# A nanobody against a Brachyspira nucleotidyltransferase domain protein

The target is a polymerase beta nucleotidyltransferase domain-containing protein from Brachyspira.

Target sequence: MLDEKIKEGIKNICSSYENIEHVILFGSRAMDREKYNSDIDLAVIGKFDLLFCERLKEELSELPTLLKFDVISYNDIENQELINDIKNHGKIIYKK

Starting nanobody, numbered sequentially rather than by an antibody scheme: QLQLQESGPGLVKPSETLSLTCTVSGGSISDSFYFWSWIRQPPGKGLEWIGHILSSFVTDYNPSLKNRVTISVDTSKNQFSLKLSSVTAADTAVYYCARSGILYTEYDSRGQGTLVTVSS

Modelled complex:
Amino acid sequence: MLDEKIKEGIKNICSSYENIEHVILFGSRAMDREKYNSDIDLAVIGKFDLLFCERLKEELSELPTLLKFDVISYNDIENQELINDIKNHGKIIYKK
Amino acid sequence: QLQLQESGPGLVKPSETLSLTCTVSGGSISDSFYFWSWIRQPPGKGLEWIGHILSSFVTDYNPSLKNRVTISVDTSKNQFSLKLSSVTAADTAVYYCARSGILYTEYDSRGQGTLVTVSS
Repeated sequence: MLDEKIKEGIKNICSSYENIEHVILFGSRAMDREKYNSDIDLAVIGKFDLLFCERLKEELSELPTLLKFDVISYNDIENQELINDIKNHGKIIYKK
Repeated sequence: QLQLQESGPGLVKPSETLSLTCTVSGGSISDSFYFWSWIRQPPGKGLEWIGHILSSFVTDYNPSLKNRVTISVDTSKNQFSLKLSSVTAADTAVYYCARSGILYTEYDSRGQGTLVTVSS
């Protein structure tokens, strides 16, 4: 799962964006199977331009952590196995 | 208790636009924790996801249908609608509106379905 300070940092950054409806934690941290150095995998739901996820990822990288963020737009996911993983194991960490 | 009800013409001519409306009662179409979806089942086949809408404007569509599909919301009537343009016989199916949460695969409520036949 996520450290509470990191989770709060994610929420604060995302709250500055009107176009983010939800942020979903997925991957190993959502399933409590992460290693200490596992990435923080985030799926965002909303209406986004092409570069939004990269900009958000860079902003998140300024949080006080050495962990790397992976940010994807939910609507842009083509891999059905990934969509099912997010739906079955994801955890909502931010709601507008 | 949440209820979903499809309405619209049961017969559509080829090349025309299929138009359906789902009326929601016992819940709010504006609830952002839910996807409001259109699905269909062609004769003898499995269910096919058409698309969904969240928060009245966040849409996603089946890539095979994306160029022909529009899903929209009328919040004042607590309804959401499907328009599928340029229909062919392949679009003959039972159409359902359905709700799912953003974090599970199963629809937790589904309408009774309405058969739409595309026929000249």

All structures and effects on binding described here come from computation, and none is measured by experiment.

## The surface around target Glu21 and Ile45

The first trial edits the binder by F57H, and it is predicted to bind less strongly. Phe57, in CDR2, rests against target Glu21, whereas the histidine variant cannot be placed on the target with confidence. The smaller, more polar ring may offer too little packing surface. The starting sequence remains the working design.

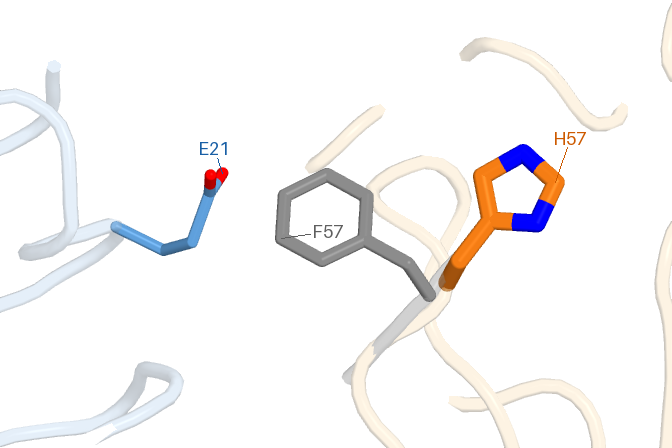
F57H is overlaid on the earlier pose beside target Glu21, with the old side chain gray, the new one orange and the target blue. In every panel, a dashed line is a polar contact in that particular model; only those that persist from model to model count as bonds in the text.

The next trial concerns I102L in CDR3: predicted binding worsens. Binder Ile102 sits against target His22, Ile45 and Ile92, and leucine gives no reliable model of the complex. The two side chains are equal in size, so isoleucine's branch near the backbone probably fits this patch better. Ile102 stays.

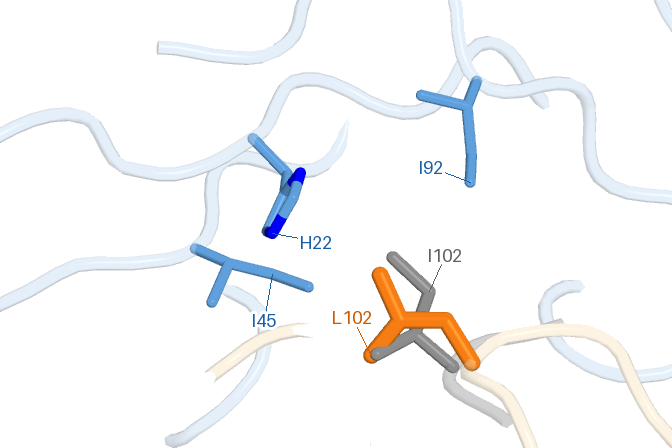
I102L is shown with target His22, Ile45 and Ile92.

In the modelled complex, V58G in CDR2 is an affinity-reducing edit. Binder Val58 lies against target Gly46, and without its side chain the binding arrangement is uncertain. A target glycine allows a close approach that valine seems to exploit, and glycine in the binder may also loosen the loop. The edit is dropped.

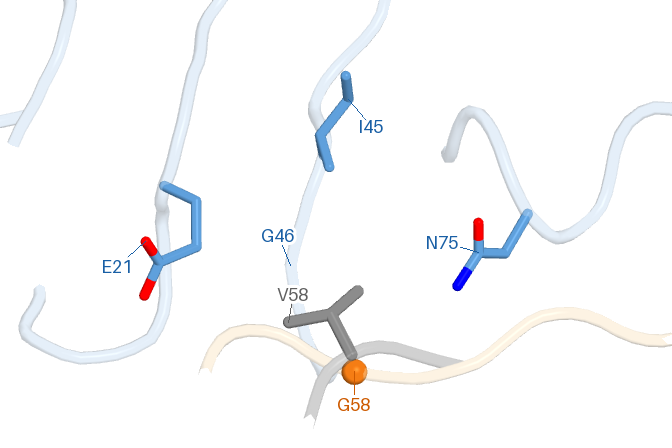
V58G is overlaid on the earlier pose near target Glu21, Ile45, Gly46 and Asn75.

If CDR2 is edited by S55G, the binder is expected to hold the target less strongly. Binder Ser55 forms a hydrogen bond with target Glu21, and the glycine variant has no dependable placement. Losing a hydroxyl that suits the carboxylate is a plausible cause, and the working design keeps serine.

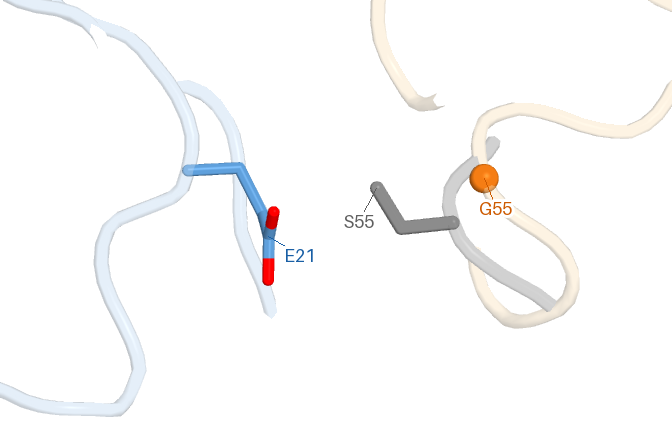
S55G is shown beside target Glu21.

## CDR1 at target His22 and CDR3 near target Lys87

With S32N in CDR1, predicted binding holds about level. The backbone of binder Ser32 hydrogen-bonds to target His22. Asparagine preserves that bond and adds one to target Glu21, perhaps gaining only enough to repay the water it displaces. The edit is not carried forward.

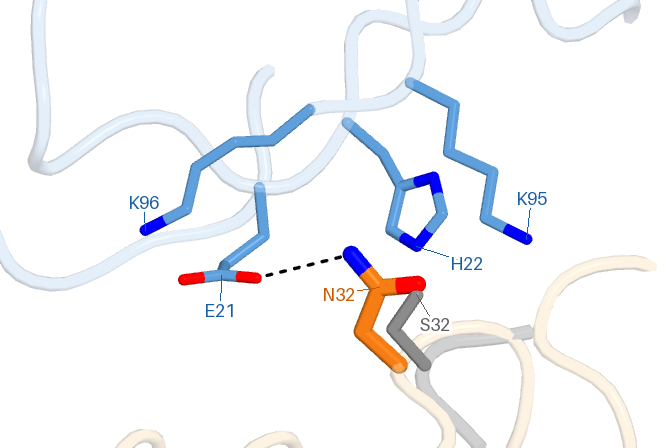
S32N is shown with target Glu21, His22, Lys95 and Lys96.

The CDR3 edit L103Y is computed to reduce affinity. Binder Leu103 nestles against target Ile24, Gly90, Lys91 and Ile92, but tyrosine yields no trustworthy arrangement. This largely nonpolar site may lack room for a rigid ring tipped with a hydroxyl. Leucine is retained.

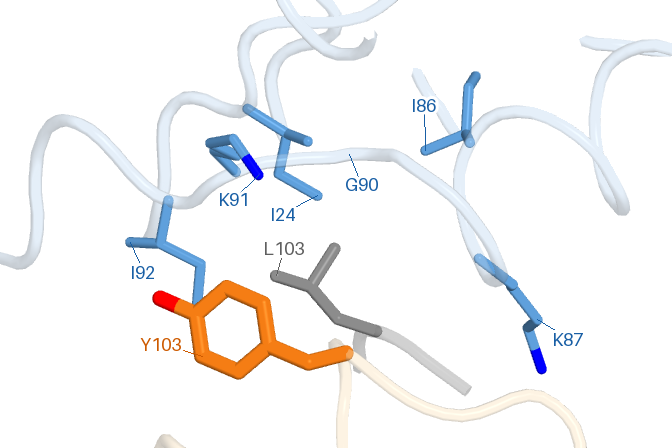
L103Y is overlaid on the earlier pose among target Ile24, Ile86, Lys87, Gly90, Lys91 and Ile92.

If the binder carries T105Q in CDR3, it is predicted to bind about as strongly. Binder Thr105 touches target Lys87. The longer glutamine keeps that contact and reaches target Asn84, adding packing and a hydrogen bond. The cost of ordering a flexible side chain may cancel the gain, and Thr105 stays.

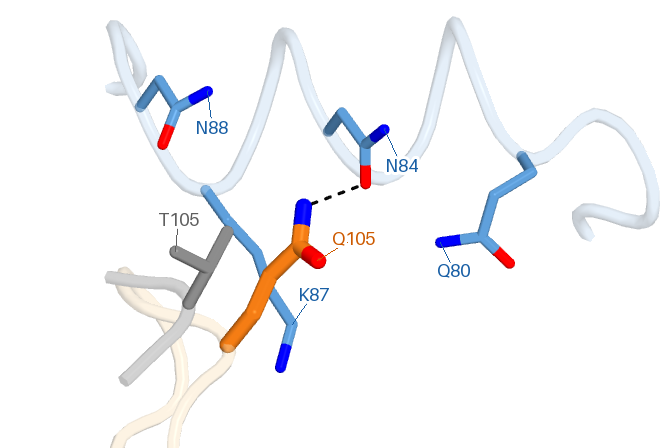
T105Q is shown with target Gln80, Asn84, Lys87 and Asn88.

Back in CDR1, the trial is S32G: computed binding worsens. Binder Ser32 bonds to target His22 through its backbone, which glycine could also do, yet the variant's position on the target is unclear. Extra flexibility may unsettle the loop shape that presents this bond. The working design is unchanged.

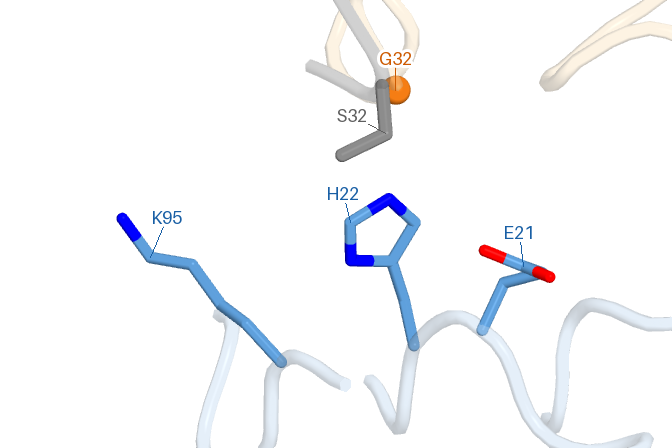
S32G is shown with target Glu21, His22 and Lys95.

## Loop contacts with target Glu21, Asn75 and Lys87

For the modelled complex, F57Y in CDR2 is an affinity-enhancing edit. Binder Phe57 only leans on target Glu21. Tyrosine keeps that packing, adds a hydrogen bond to the same glutamate and also contacts target Lys47. Given the histidine result, the position seems to favor a full six-membered ring with a polar group added to it. Tyr57 enters the working design.

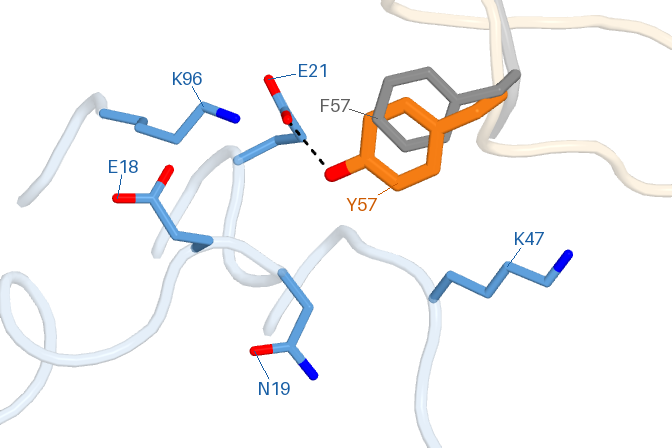
F57Y is shown with target Glu18, Asn19, Glu21, Lys47 and Lys96.

If this new working design is edited by L54Y, it is predicted to bind far less strongly. Leu54, in CDR2, fits against target Glu21 and Ile45, and no convincing complex emerges with tyrosine. Unlike at position 57, tyrosine here replaces a compact aliphatic side chain, and it probably crowds the interface. Leu54 stays.

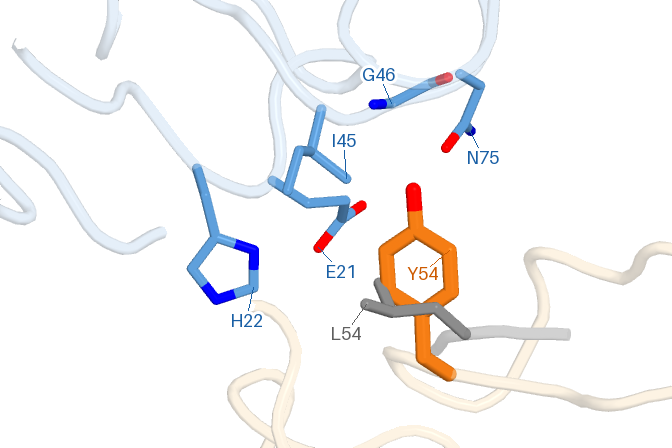
L54Y is shown with target Glu21, His22, Ile45, Gly46 and Asn75.

The next trial makes Y104G in CDR3: predicted binding improves. In the working design, binder Tyr104 only grazes target Lys87. Glycine makes a backbone-to-backbone hydrogen bond with that lysine, a bond also present in the starting design. Binder Leu103 gains contact with Lys87 while binder Thr105 loses it. Glycine's small size and flexibility likely help the backbones meet, and the edit is carried forward.

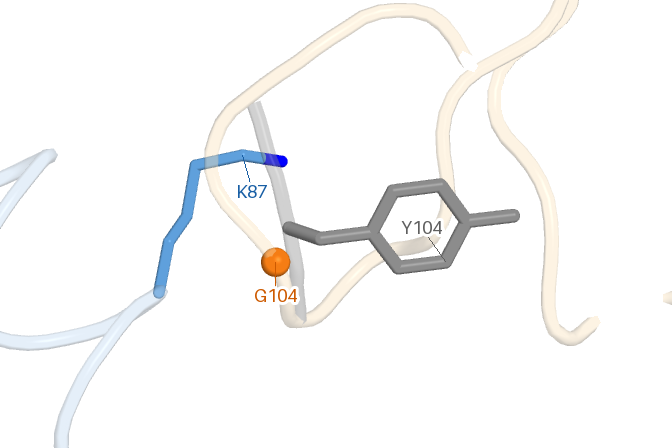
Y104G is shown beside target Lys87.

In CDR2, H52Q is computed to be roughly affinity-neutral. Binder His52 hydrogen-bonds to target Asn75, whereas glutamine finds no lasting partner on the target, and binder Leu103 loses its contact with target Lys87. The contacts do not explain why these losses cost so little. The working design keeps His52.

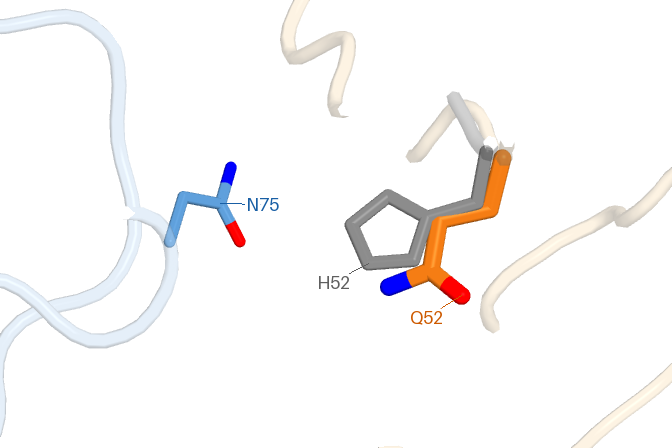
H52Q is shown beside target Asn75.

If CDR2 takes V58Y, the binder is expected to bind much less strongly. Tyrosine keeps valine's contact with target Gly46 and extends to target Glu21 and Lys47. However, binder Leu54 loses its packing against Glu21, as does binder Leu103 against target Lys87. The ring appears to gain its contacts by disturbing the fit elsewhere, and the edit is dropped.

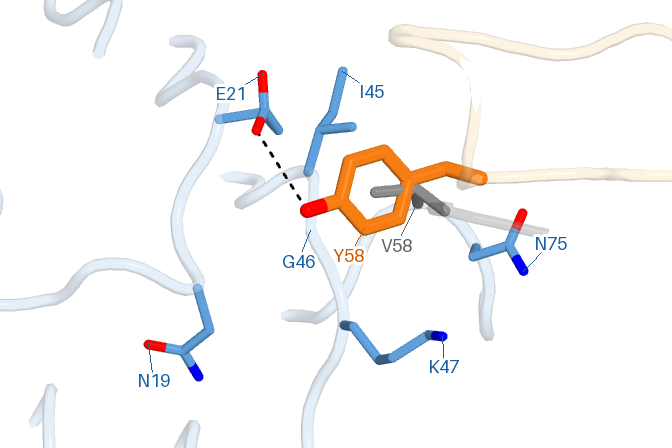
V58Y is shown with target Asn19, Glu21, Ile45, Gly46, Lys47 and Asn75.

With S100D in CDR3, modelled binding improves. Binder Ser100 scarcely reaches target Lys87, while aspartate forms a salt bridge with it. Elsewhere, binder Phe35 gains packing against target Ile45, binder Leu103 against target Ile86, and binder Ile102 adds a backbone hydrogen bond to target Tyr74. The backbone bond from binder Thr59 to target Asn75 is lost. Pairing the charges plausibly anchors CDR3 and seats its nonpolar residues better. Asp100 joins the working design.

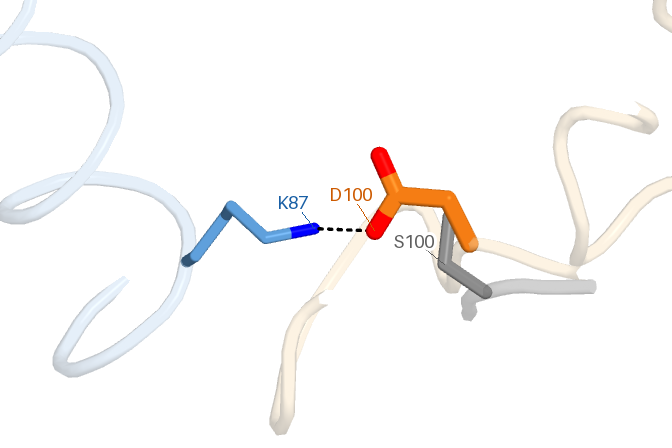
S100D is shown beside target Lys87.

The CDR2 edit V58H is predicted to reduce affinity sharply. Histidine trades valine's contact with target Gly46 for packing and a hydrogen bond with target Glu21, and binder Tyr57 gains a bond to target Lys96. Meanwhile, binder His52 loses its bond to target Asn75, binder Leu54 its packing against target Ile45, and binder Ser55 its packing against Glu21. As with tyrosine, a ring here seems to displace its neighbors. Val58 stays.

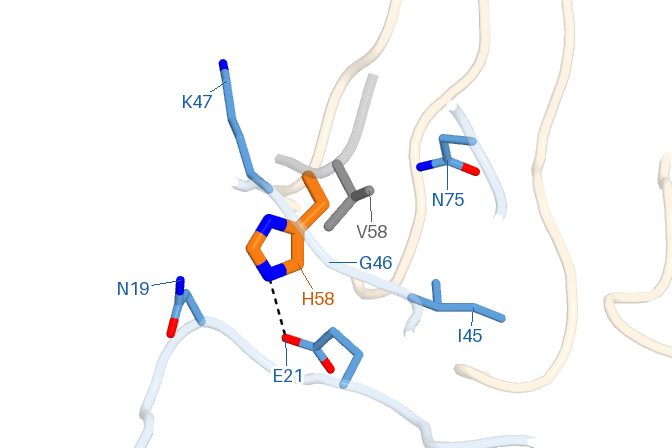
V58H is shown with target Asn19, Glu21, Ile45, Gly46, Lys47 and Asn75.

If CDR1 is edited by S32Q, the binder is predicted to bind less strongly. By now, binder Ser32 only brushes target Glu21, His22 and Lys95. Glutamine lies against His22 and makes a backbone hydrogen bond to it, but binder Ile102 loses its backbone bond to target Tyr74. The longer side chain may shift the binder at the expense of CDR3, although the shorter asparagine is tolerated in an earlier background. Ser32 is retained.

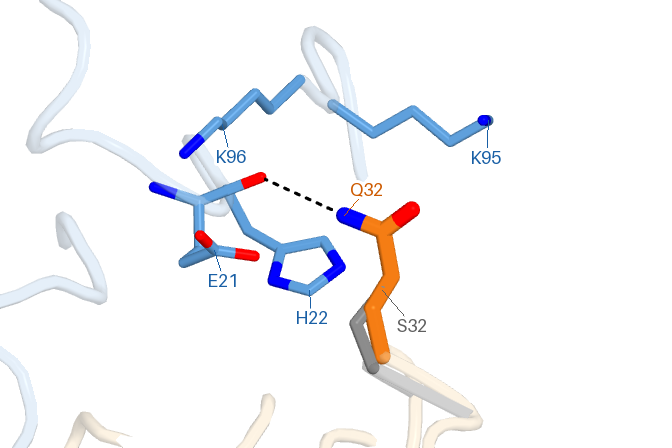
S32Q is shown with target Glu21, His22, Lys95 and Lys96.

## The interface as a whole

The best design carries F57Y, S100D and Y104G. It is predicted to bind far better than the starting nanobody, and its interface is modelled with confidence.

Final sequence: QLQLQESGPGLVKPSETLSLTCTVSGGSISDSFYFWSWIRQPPGKGLEWIGHILSSYVTDYNPSLKNRVTISVDTSKNQFSLKLSSVTAADTAVYYCARDGILGTEYDSRGQGTLVTVSS

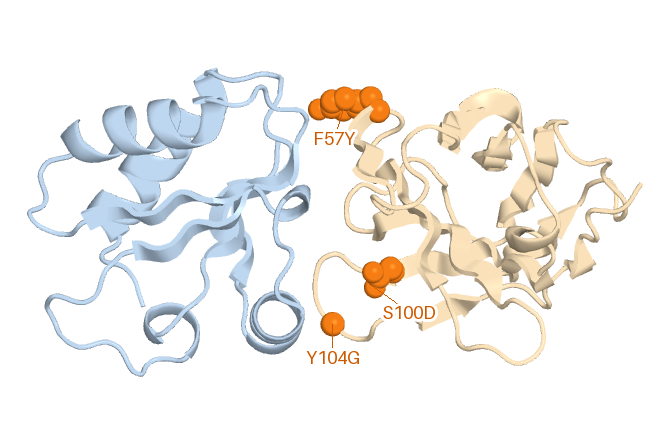
The whole final complex has the target in pale blue and the binder in pale orange, with orange spheres marking the edits F57Y, S100D and Y104G.

The predictions favor a closely fitted nonpolar center. Binder Leu54 and Ile102 meet target Ile45, binder Leu103 covers target Ile24, Ile86 and Ile92, and binder Val58 lies over target Gly46. Branched aliphatic side chains suit these positions, and even exchanging isoleucine for leucine at 102 is unfavorable. Binder Phe33 and Phe35 add aromatic packing, though no trial tests them.

Around that center, the predictions favor polar partners for target Glu21 and Lys87. The glutamate takes hydrogen bonds from binder Ser55 and Tyr57. The lysine pairs with an aspartate at binder position 100, and its backbone is met by a glycine at 104.

The edits to avoid in the binder are rings at 54 and 58 above all, along with tyrosine at 103, histidine at 57, glutamine at 32, and glycine at 32, 55 or 58. Extra hydrogen bonds from 32 or 105 bring no clear predicted gain, so a new contact is best judged together with what happens across the rest of the interface.